A tryptophan set between two prolines marked the binding site on this target, a PemK/MazF family toxin from Alphaproteobacteria. Its loop lay beside short strands and a helix bearing acidic side chains. The binder was an antibody Fv.

Target sequence: MVAAQDQFPDAGDLYWLDFGEASGHEQSGRRPALVVSPRSYNSSSSFVVVCPVTRQSKPWPYKVPLVASSEISGFVLVDQVRSVDRRLRLRRFGGRASDDSLSEVRSVLASILGIPVAP

Starting VH and VL sequences: VH: QVHLQQSGAELMKPGASVKISCKATGYTFTDVYSEWVKQRPGHGLEWLGEIYLENGKTHYNEKFKGKATFTTDTSSNTAYMQLSSLTSEDSAVYYCSREYGAYFRLYWGQGTSVTVSS VL: DIVMTQATPSIPVTPGESVSISCRSNKSLLLGGVSTWLYWFLQRPGQSPRLLIFRVSYRASGVPDRFSGSGSGTAFTLRISRVEAADVGIYFCLQESPTQNTFGAGTKLELK

Structure prediction before any mutation:
Amino acid sequence: MVAAQDQFPDAGDLYWLDFGEASGHEQSGRRPALVVSPRSYNSSSSFVVVCPVTRQSKPWPYKVPLVASSEISGFVLVDQVRSVDRRLRLRRFGGRASDDSLSEVRSVLASILGIPVAP
Amino acid sequence: QVHLQQSGAELMKPGASVKISCKATGYTFTDVYSEWVKQRPGHGLEWLGEIYLENGKTHYNEKFKGKATFTTDTSSNTAYMQLSSLTSEDSAVYYCSREYGAYFRLYWGQGTSVTVSS
Amino acid sequence: DIVMTQATPSIPVTPGESVSISCRSNKSLLLGGVSTWLYWFLQRPGQSPRLLIFRVSYRASGVPDRFSGSGSGTAFTLRISRVEAADVGIYFCLQESPTQNTFGAGTKLELK
């Protein structure tokens, strides 16, 4: 028996979304993405913060391998983080990333944003 | 199930060219790299380069530019490597590999032995 | 150029032992201050290489948890606990970077 998911996305959730048309090096089209904003933000906002997932495994410093309990696989593109309209863009729940994958994504994101990580 | 099937062993004369194939079944992805690796006894493994299946873009190990040429046929899900101007140093087993999800180099072909005899 | 060194060409082991295999680079493999793309492969006699570990410490699908990878910067280790007969073969490290991909020369694991 699988417990019902809360009605709002939480950090670590995977969704299929529509990113629209690409500009430059951005991911576009209908792609999986990892939610990185917590439920507390997502339930209080029209927006959700996500990172796209790609199948392309060519190394890039800001790619994090996705380990998940779903058919979605690949790498999280942490440096393509974006805020999207939750109701307009999130199409279908795609499972959850492992705690280790989410933790690494958040660490890379903090590095990109210059957020110090306390020892 | 995903399987990479390489073409059979080749016995070649110096100066000839050979073309090795690597056909994927159970796997239709085009937004991935296919890679080639050379193995000689005493020289370990050497990365030859890669081709992006979707658009045919190649990257070669500098050591093998001019020796190896990669192409692809997406309709048959097959990658190719041609070795030109063969010498005894080209005698080796050549592998193709492909990525899948988070597992780069997860799938490998069985290897193709190329023997260049004088 | 990045050079990968596996200083020990062969390690004899008894089944059930734990073993560590080292791989070193002449330059730091840290990319962007955040990641290292280092792989471990096993090649059993007469077989193709098999991916064990990618990105330093991530196990590939179907690889038992008695295999673990670690390291940073210039020094990396593959640890195998409770070695089995099927673990015999040559272990290669590989570094991947935007400019080049480089294998180590391999470390052969042999039953004593």

Every structure and every verdict on binding came from computation, and none was checked by experiment. Numbering runs sequentially along each chain rather than by an antibody scheme. Binder residues carry the prefix VH or VL, and unprefixed residues belong to the target.

In the starting model, VL Leu31, VL Val34 and VL Ser35 surrounded Pro61, while VL Trp37 lay against Pro59, Lys63 and Phe75. VL Phe54, VL Arg55 and VL Tyr58 covered Pro65, with the last two also bonding to Glu104 on the helix. The heavy chain met Ser57 and Lys58.

The first mutant, VL p.Glu96His in CDR-L3, was predicted to bind better and became the best design so far. Both side chains rested against Pro59, so the contacts did not explain the gain. A largely neutral ring may simply have suited the nonpolar proline better than a carboxylate, which is costly to withdraw from water.

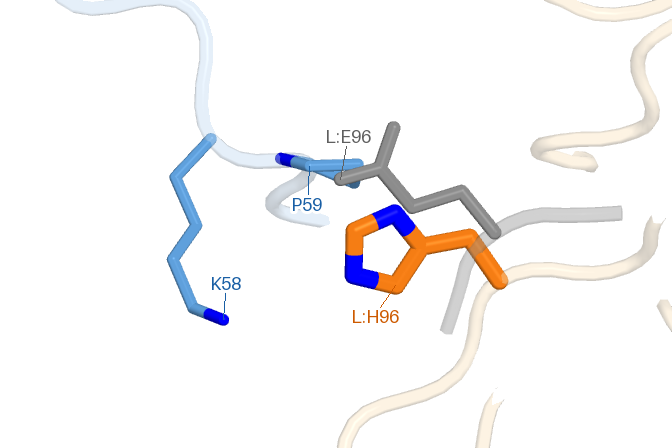
VL p.Glu96His beside Lys58 and Pro59, with the old side chain gray, the new one orange and target residues blue. Dashes in these pictures mark polar contacts in a single prediction; the description keeps to bonds found in a majority of the models.

With VL p.Arg55Gln in CDR-L2, predicted affinity was lower, and the swap was dropped. The arginine had formed a hydrogen bond to the Lys63 backbone and a salt bridge with Glu104. Glutamine kept only the contact with Pro65, and VL Tyr58 lost its own bond to Glu104. New heavy-chain contacts with Arg55 and Gln56 apparently did not make up the loss.

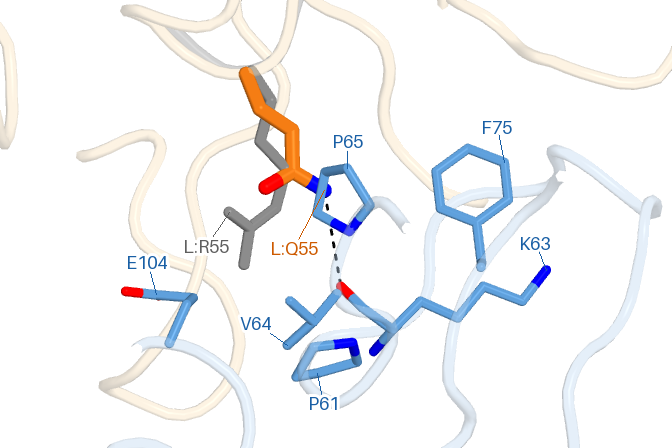
VL p.Arg55Gln with Lys63, Pro65, Phe75 and Glu104.

VL p.Pro98Glu, in CDR-L3, ranked higher and was carried forward. Neither residue touched the target steadily, but the interface rearranged. VH Ala102 gained Pro65 and Phe75, and VL Leu31 gained Pro59, while VH Tyr33 and VH Glu50 let go of Lys58. Removing a rigid proline may have let the binder settle onto more nonpolar surface.

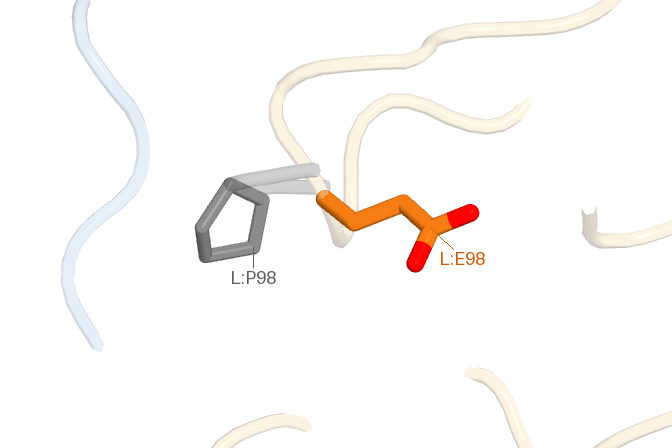
VL p.Pro98Glu, with the old binder laid onto the new pose and no target residue near enough to draw.

The next mutant paired VL p.Val34Leu with VL p.Tyr58Phe, ranked far worse and was discarded. It could not be placed reliably on the target. The valine in CDR-L1 had fitted against Pro61 and Tyr62, where a longer leucine might crowd, and phenylalanine lacked the hydroxyl that had bonded to Glu104. Either swap could have been responsible.

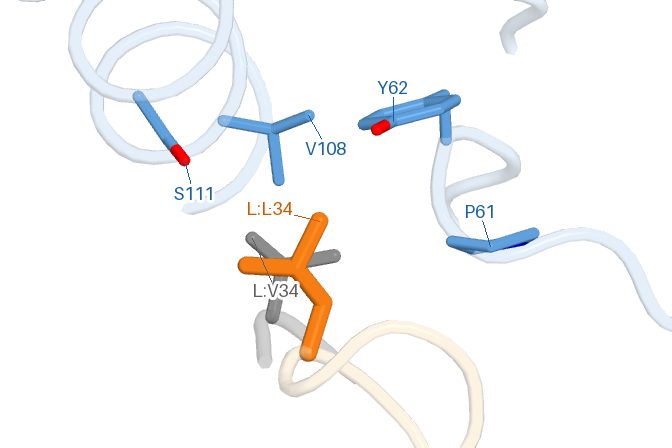
VL p.Val34Leu near Pro61, Tyr62 and Val108.

Combining VH p.Asp31Tyr, VH p.Ala102Leu and VL p.Tyr58Phe gave a mutant predicted to bind far worse, again without a dependable pose. It removed the aspartate that paired with Arg55 and enlarged a CDR-H3 alanine lying against Pro65, Gly74 and Phe75. The lost hydroxyl was shared with the previous mutant, which made it a suspect but did not isolate it. None of these swaps was kept.

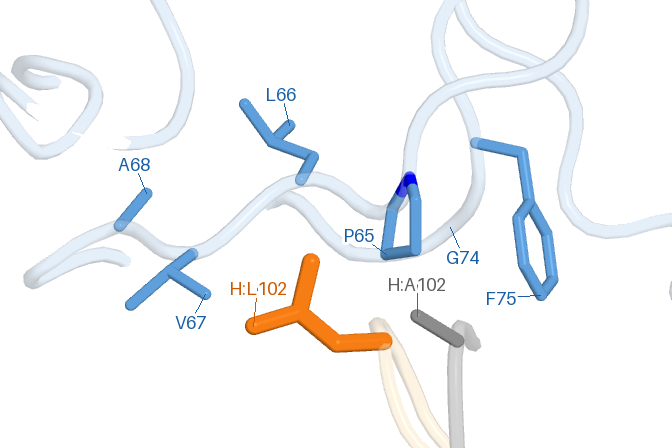
VH p.Ala102Leu near Pro65, Gly74 and Phe75.

VH p.Glu99His, in CDR-H3, ranked lower and was set aside. Glutamate had hydrogen-bonded to Ser57, which histidine only grazed. The heavy chain recovered its earlier hold on Lys58, but VH Ala102 left Pro65 and Phe75, and VL Leu31 left Pro59. This reversed the earlier rearrangement, which may have mattered more than the hydrogen bond.

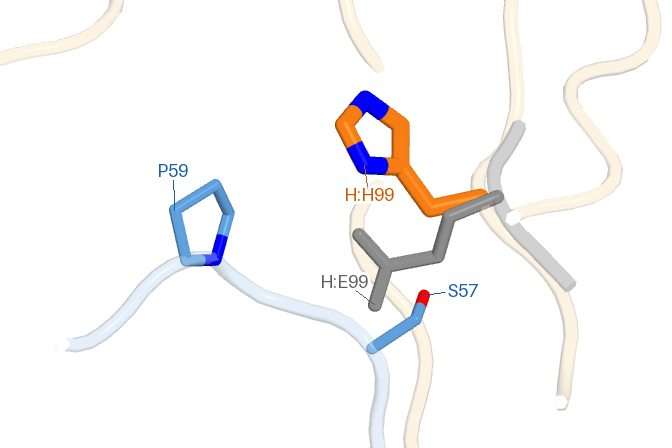
VH p.Glu99His beside Ser57 and Pro59, with the old binder laid onto the new pose.

Together, VH p.Tyr52Ser, VH p.Arg105Met and VL p.Asn101Ser left predicted affinity about the same, so the best design so far stood. None of the three positions had a steady target contact before or after. Elsewhere, VL Tyr58 reached Asp100 and VH Ala102 slipped off Gly74, a small exchange consistent with the flat result.

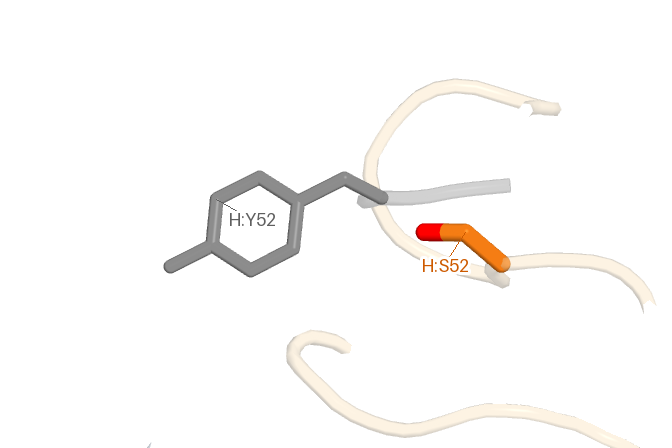
VH p.Tyr52Ser, with no target residue near enough to draw.

A mutant carrying VH p.Phe29Trp, VH p.Glu99His and VH p.Arg105Met was predicted to bind better, and all three swaps were retained. Like the phenylalanine before it, the tryptophan in CDR-H1 lay against Arg55, offering a broader aromatic face to a positive side chain. The histidine again gave up the bond to Ser57, and the methionine made no lasting contact.

This time VH Ala102 lost only Gly74, while VH Tyr100 gained Ser73, VL Phe54 gained Val67 and VL Tyr58 gained Asp100. Tryptophan was a plausible contributor but was never tested alone. A swap that had ranked lower by itself could evidently belong to a favorable combination.

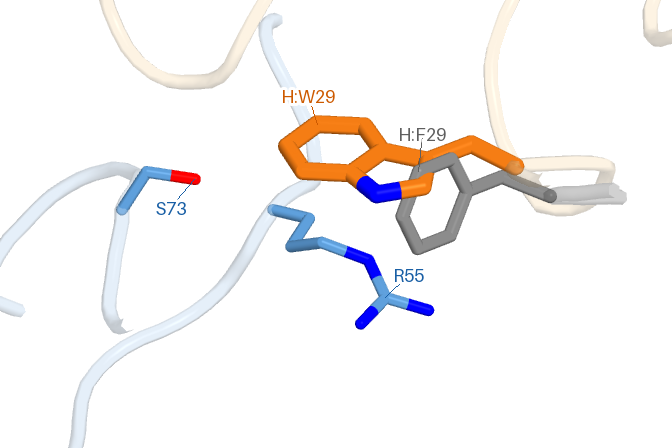
VH p.Phe29Trp with Arg55 and Ser73.

For VL p.Leu31Ile in CDR-L1, the ranking hardly moved, and leucine stayed. Both isomers lay across Pro59, Trp60 and Pro61. This run of rings seemed to accept a nonpolar side chain of that size wherever it branched.

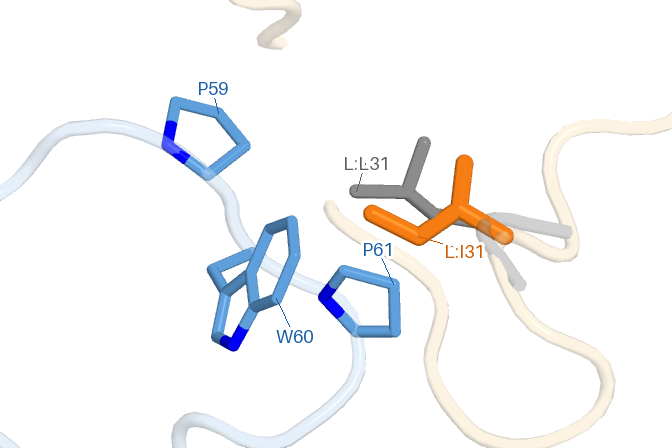
VL p.Leu31Ile against Pro59, Trp60 and Pro61.

VH p.Tyr33His with VL p.Tyr58Trp had higher predicted affinity and became the best design so far. The heavy-chain position was out of steady contact in both forms. The tryptophan kept tyrosine's contacts with Pro65, Val67 and Asp100 and spread onto Ser101 and Glu104, while VH Phe104 met Ser57.

Glu104 lost both the tyrosine's hydrogen bond and its salt bridge with VL Arg55, so those bonds were dispensable here. Wider coverage of the helix was the likeliest compensation, although the two swaps were not separated.

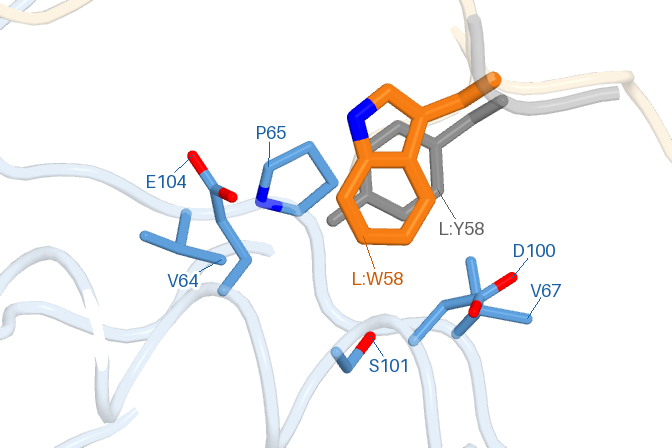
VL p.Tyr58Trp with Pro65, Val67, Asp100, Ser101 and Glu104.

VL p.Gly32Phe, in CDR-L1, was predicted to bind worse and was not adopted. Glycine had scarcely brushed Pro61 and Tyr62, whereas phenylalanine lay against Trp60 and Pro61. The added contact did not explain the decline. Glycine allows backbone angles that other residues resist, and the loop may have relied on that freedom.

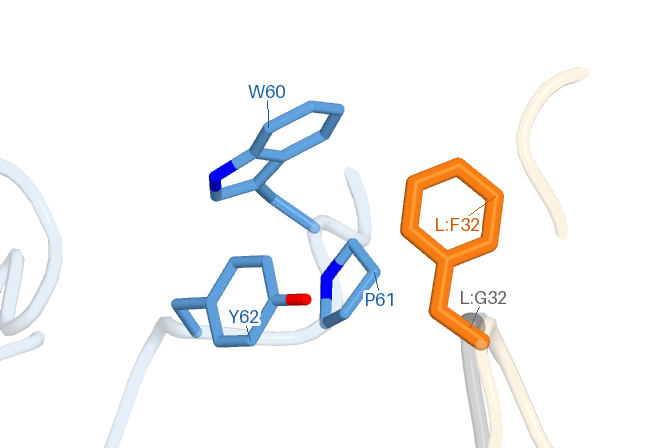
VL p.Gly32Phe beside Trp60, Pro61 and Tyr62.

The framework swap VL p.Phe54Trp ranked far lower and was rejected. Phenylalanine had touched Pro65, and tryptophan touched Val67 as well. VL Arg55 regained its salt bridge with Glu104, and VH Asp31 pressed against Arg55. However, VH Asp31 lost a hydrogen bond to Gln56, VH Tyr100 left Ser73, and VL Leu31 left Trp60. Such scattered losses suggested that the larger ring had nudged the whole binder out of position.

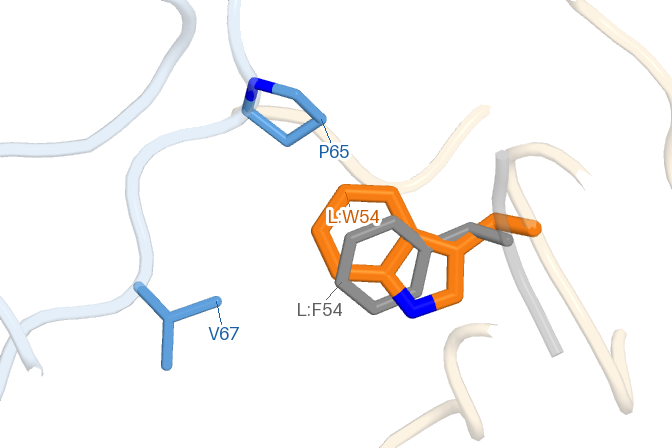
VL p.Phe54Trp with Pro65 and Val67.

Predicted affinity was far lower for VH p.Ala102Glu with VL p.Val34Gly, which yielded no trustworthy complex and went no further. The first swap put a charge where alanine had met nonpolar Pro65 and Phe75. The second deleted the side chain touching Pro61, Tyr62 and Val108. Both were plausible causes, and their shares could not be told apart.

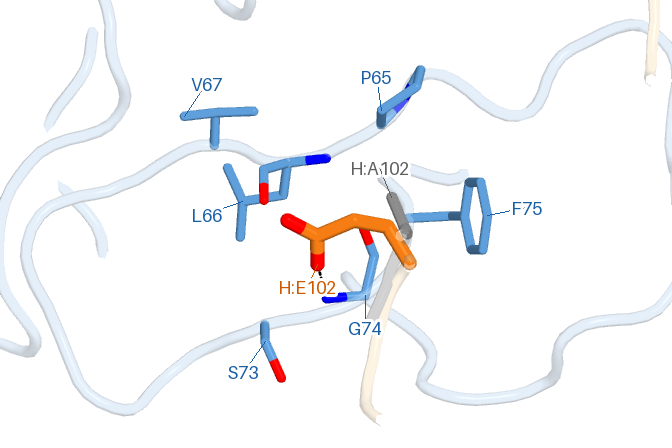
VH p.Ala102Glu near Pro65, Gly74 and Phe75.

Next came VH p.Asp31His, VH p.Tyr52Ser and VL p.Arg55Ile, a set that ranked far worse and was left behind. Histidine lost the aspartate's salt bridge with Arg55 and its backbone hydrogen bond to Gln56. VH Tyr52 in CDR-H2, idle when last swapped, now bonded to Gln56, and serine did not. Isoleucine kept Pro65 and traded the Lys63 backbone bond for contact with Phe75, while VH Phe104 left Ser57. The combined loss of polar anchors probably accounted for the drop.

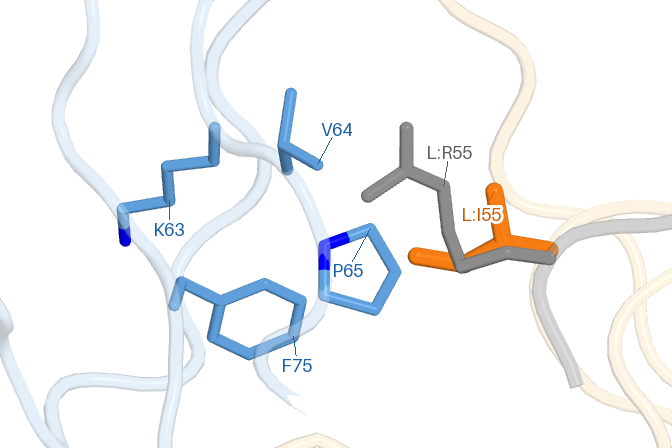
VL p.Arg55Ile with Lys63, Pro65 and Phe75.

The mutant with VH p.Asp31Phe, VL p.Gly32Gln and VL p.His96Leu was predicted to bind far worse, and the best design so far was unchanged. Phenylalanine held neither Arg55 nor Gln56, although glutamine picked up Pro61. Leucine still touched Pro59 but could not make the hydrogen bond that the histidine by now formed with the Ser57 backbone. VL Glu98 also lost a salt bridge it had acquired with Lys58. The polar stretch of the loop had been loosened in several places, so no single swap could be blamed.

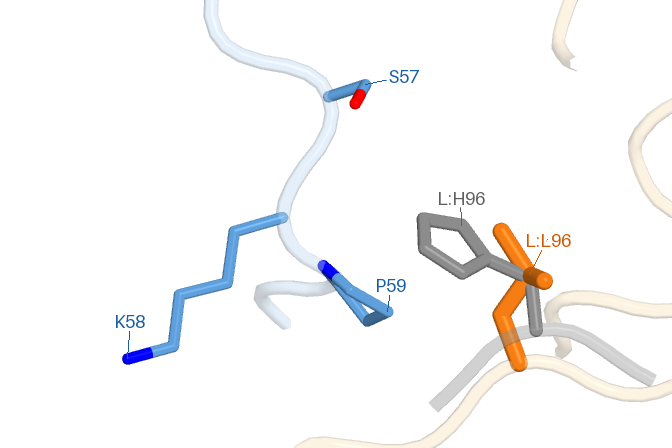
VL p.His96Leu beside Ser57, Lys58 and Pro59.

VL p.Ser35Val, VL p.Trp37Leu and VL p.Glu98Tyr together ranked far lower and were not kept. No binding mode could be assigned with confidence. The swaps removed a serine hydrogen-bonded to the Pro61 backbone, a broad ring spanning Pro59, Lys63 and Phe75, and the negative partner of Lys58. Any of these losses might have unseated the binder.

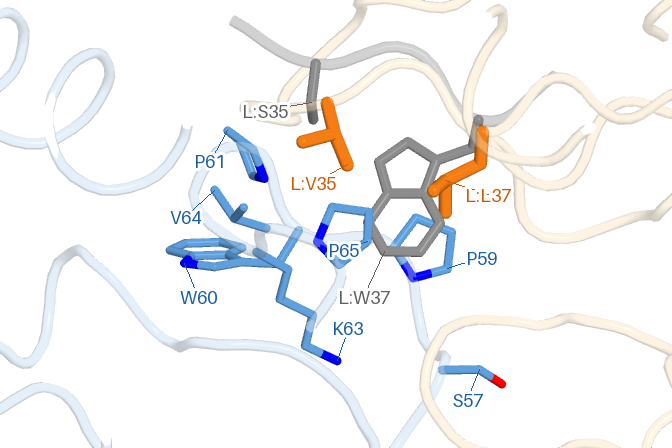
VL p.Trp37Leu and VL p.Ser35Val near Pro59, Pro61 and Lys63, with the mutant laid onto the earlier design's pose.

With VL p.Arg55Phe, predicted affinity was essentially unchanged, and arginine remained. Phenylalanine gave up the Lys63 backbone bond, kept Pro65 and added Phe75, while VH Phe104 again left Ser57. Aromatic contact may have repaid the lost bond, as glutamine had not. The arginine also had less to lose by this stage, since it no longer paired with Glu104.

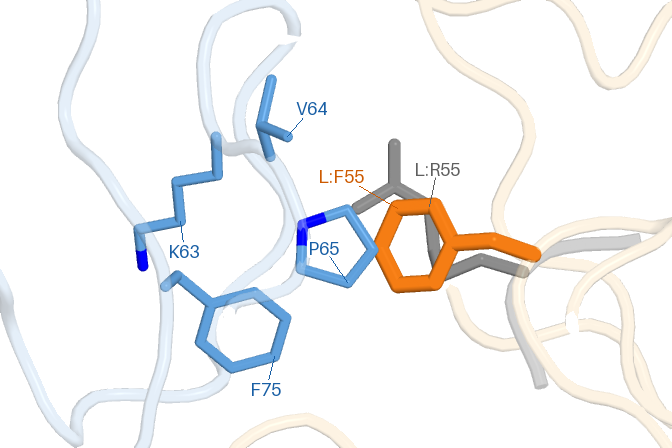
VL p.Arg55Phe with Lys63, Pro65 and Phe75.

The best design overall carried VH p.Phe29Trp, p.Tyr33His, p.Glu99His and p.Arg105Met, along with VL p.Tyr58Trp, p.Glu96His and p.Pro98Glu. It was predicted to bind far better than the starting antibody, and its interface was modelled with confidence.

Final VH and VL sequences: VH: QVHLQQSGAELMKPGASVKISCKATGYTWTDVHSEWVKQRPGHGLEWLGEIYLENGKTHYNEKFKGKATFTTDTSSNTAYMQLSSLTSEDSAVYYCSRHYGAYFMLYWGQGTSVTVSS VL: DIVMTQATPSIPVTPGESVSISCRSNKSLLLGGVSTWLYWFLQRPGQSPRLLIFRVSWRASGVPDRFSGSGSGTAFTLRISRVEAADVGIYFCLQHSETQNTFGAGTKLELK

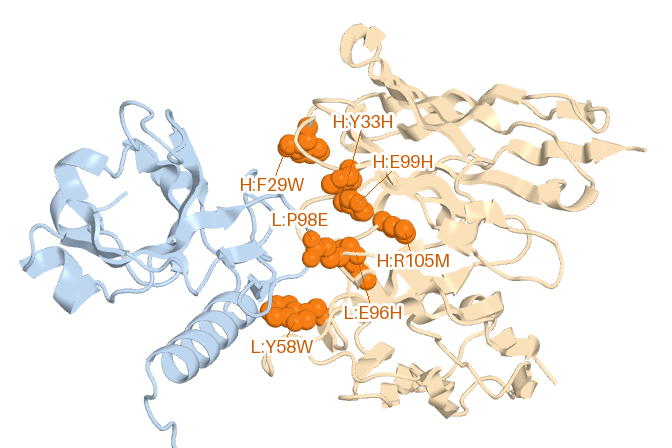
The whole final complex, with the target pale blue, the binder pale orange and side chains that differ from the start as orange spheres.

For this target, the predictions favored close nonpolar cover over the prolines. A leucine or isoleucine at VL 31 suited Pro59, Trp60 and Pro61, supported by VL Val34, the hydrogen-bonding VL Ser35 and the broad VL Trp37. Around Pro65, they favored a small residue at VH 102, phenylalanine at VL 54, arginine or phenylalanine at VL 55, and a tryptophan at VL 58 extending onto the helix.

The stretch from Arg55 to Lys58 was best served by matched polar partners: VH Asp31 and VL Glu98 opposite the positive charges, VH Tyr52 at Gln56, and VL His96 at the Ser57 backbone, with aromatic VH Trp29 against Arg55. Many of these preferences rested on combined swaps and were less certain than the single-swap results.

The clearest swaps to avoid were tryptophan at VL 54, phenylalanine at VL 32 and glutamine at VL 55. Mutants that replaced VH Asp31, VH Ala102 or VL Val34, or put phenylalanine at VL 58, also ranked far lower, though always with other swaps present. Added bulk was favored only where it appeared to extend the interface while leaving the binder well seated on the target's loop.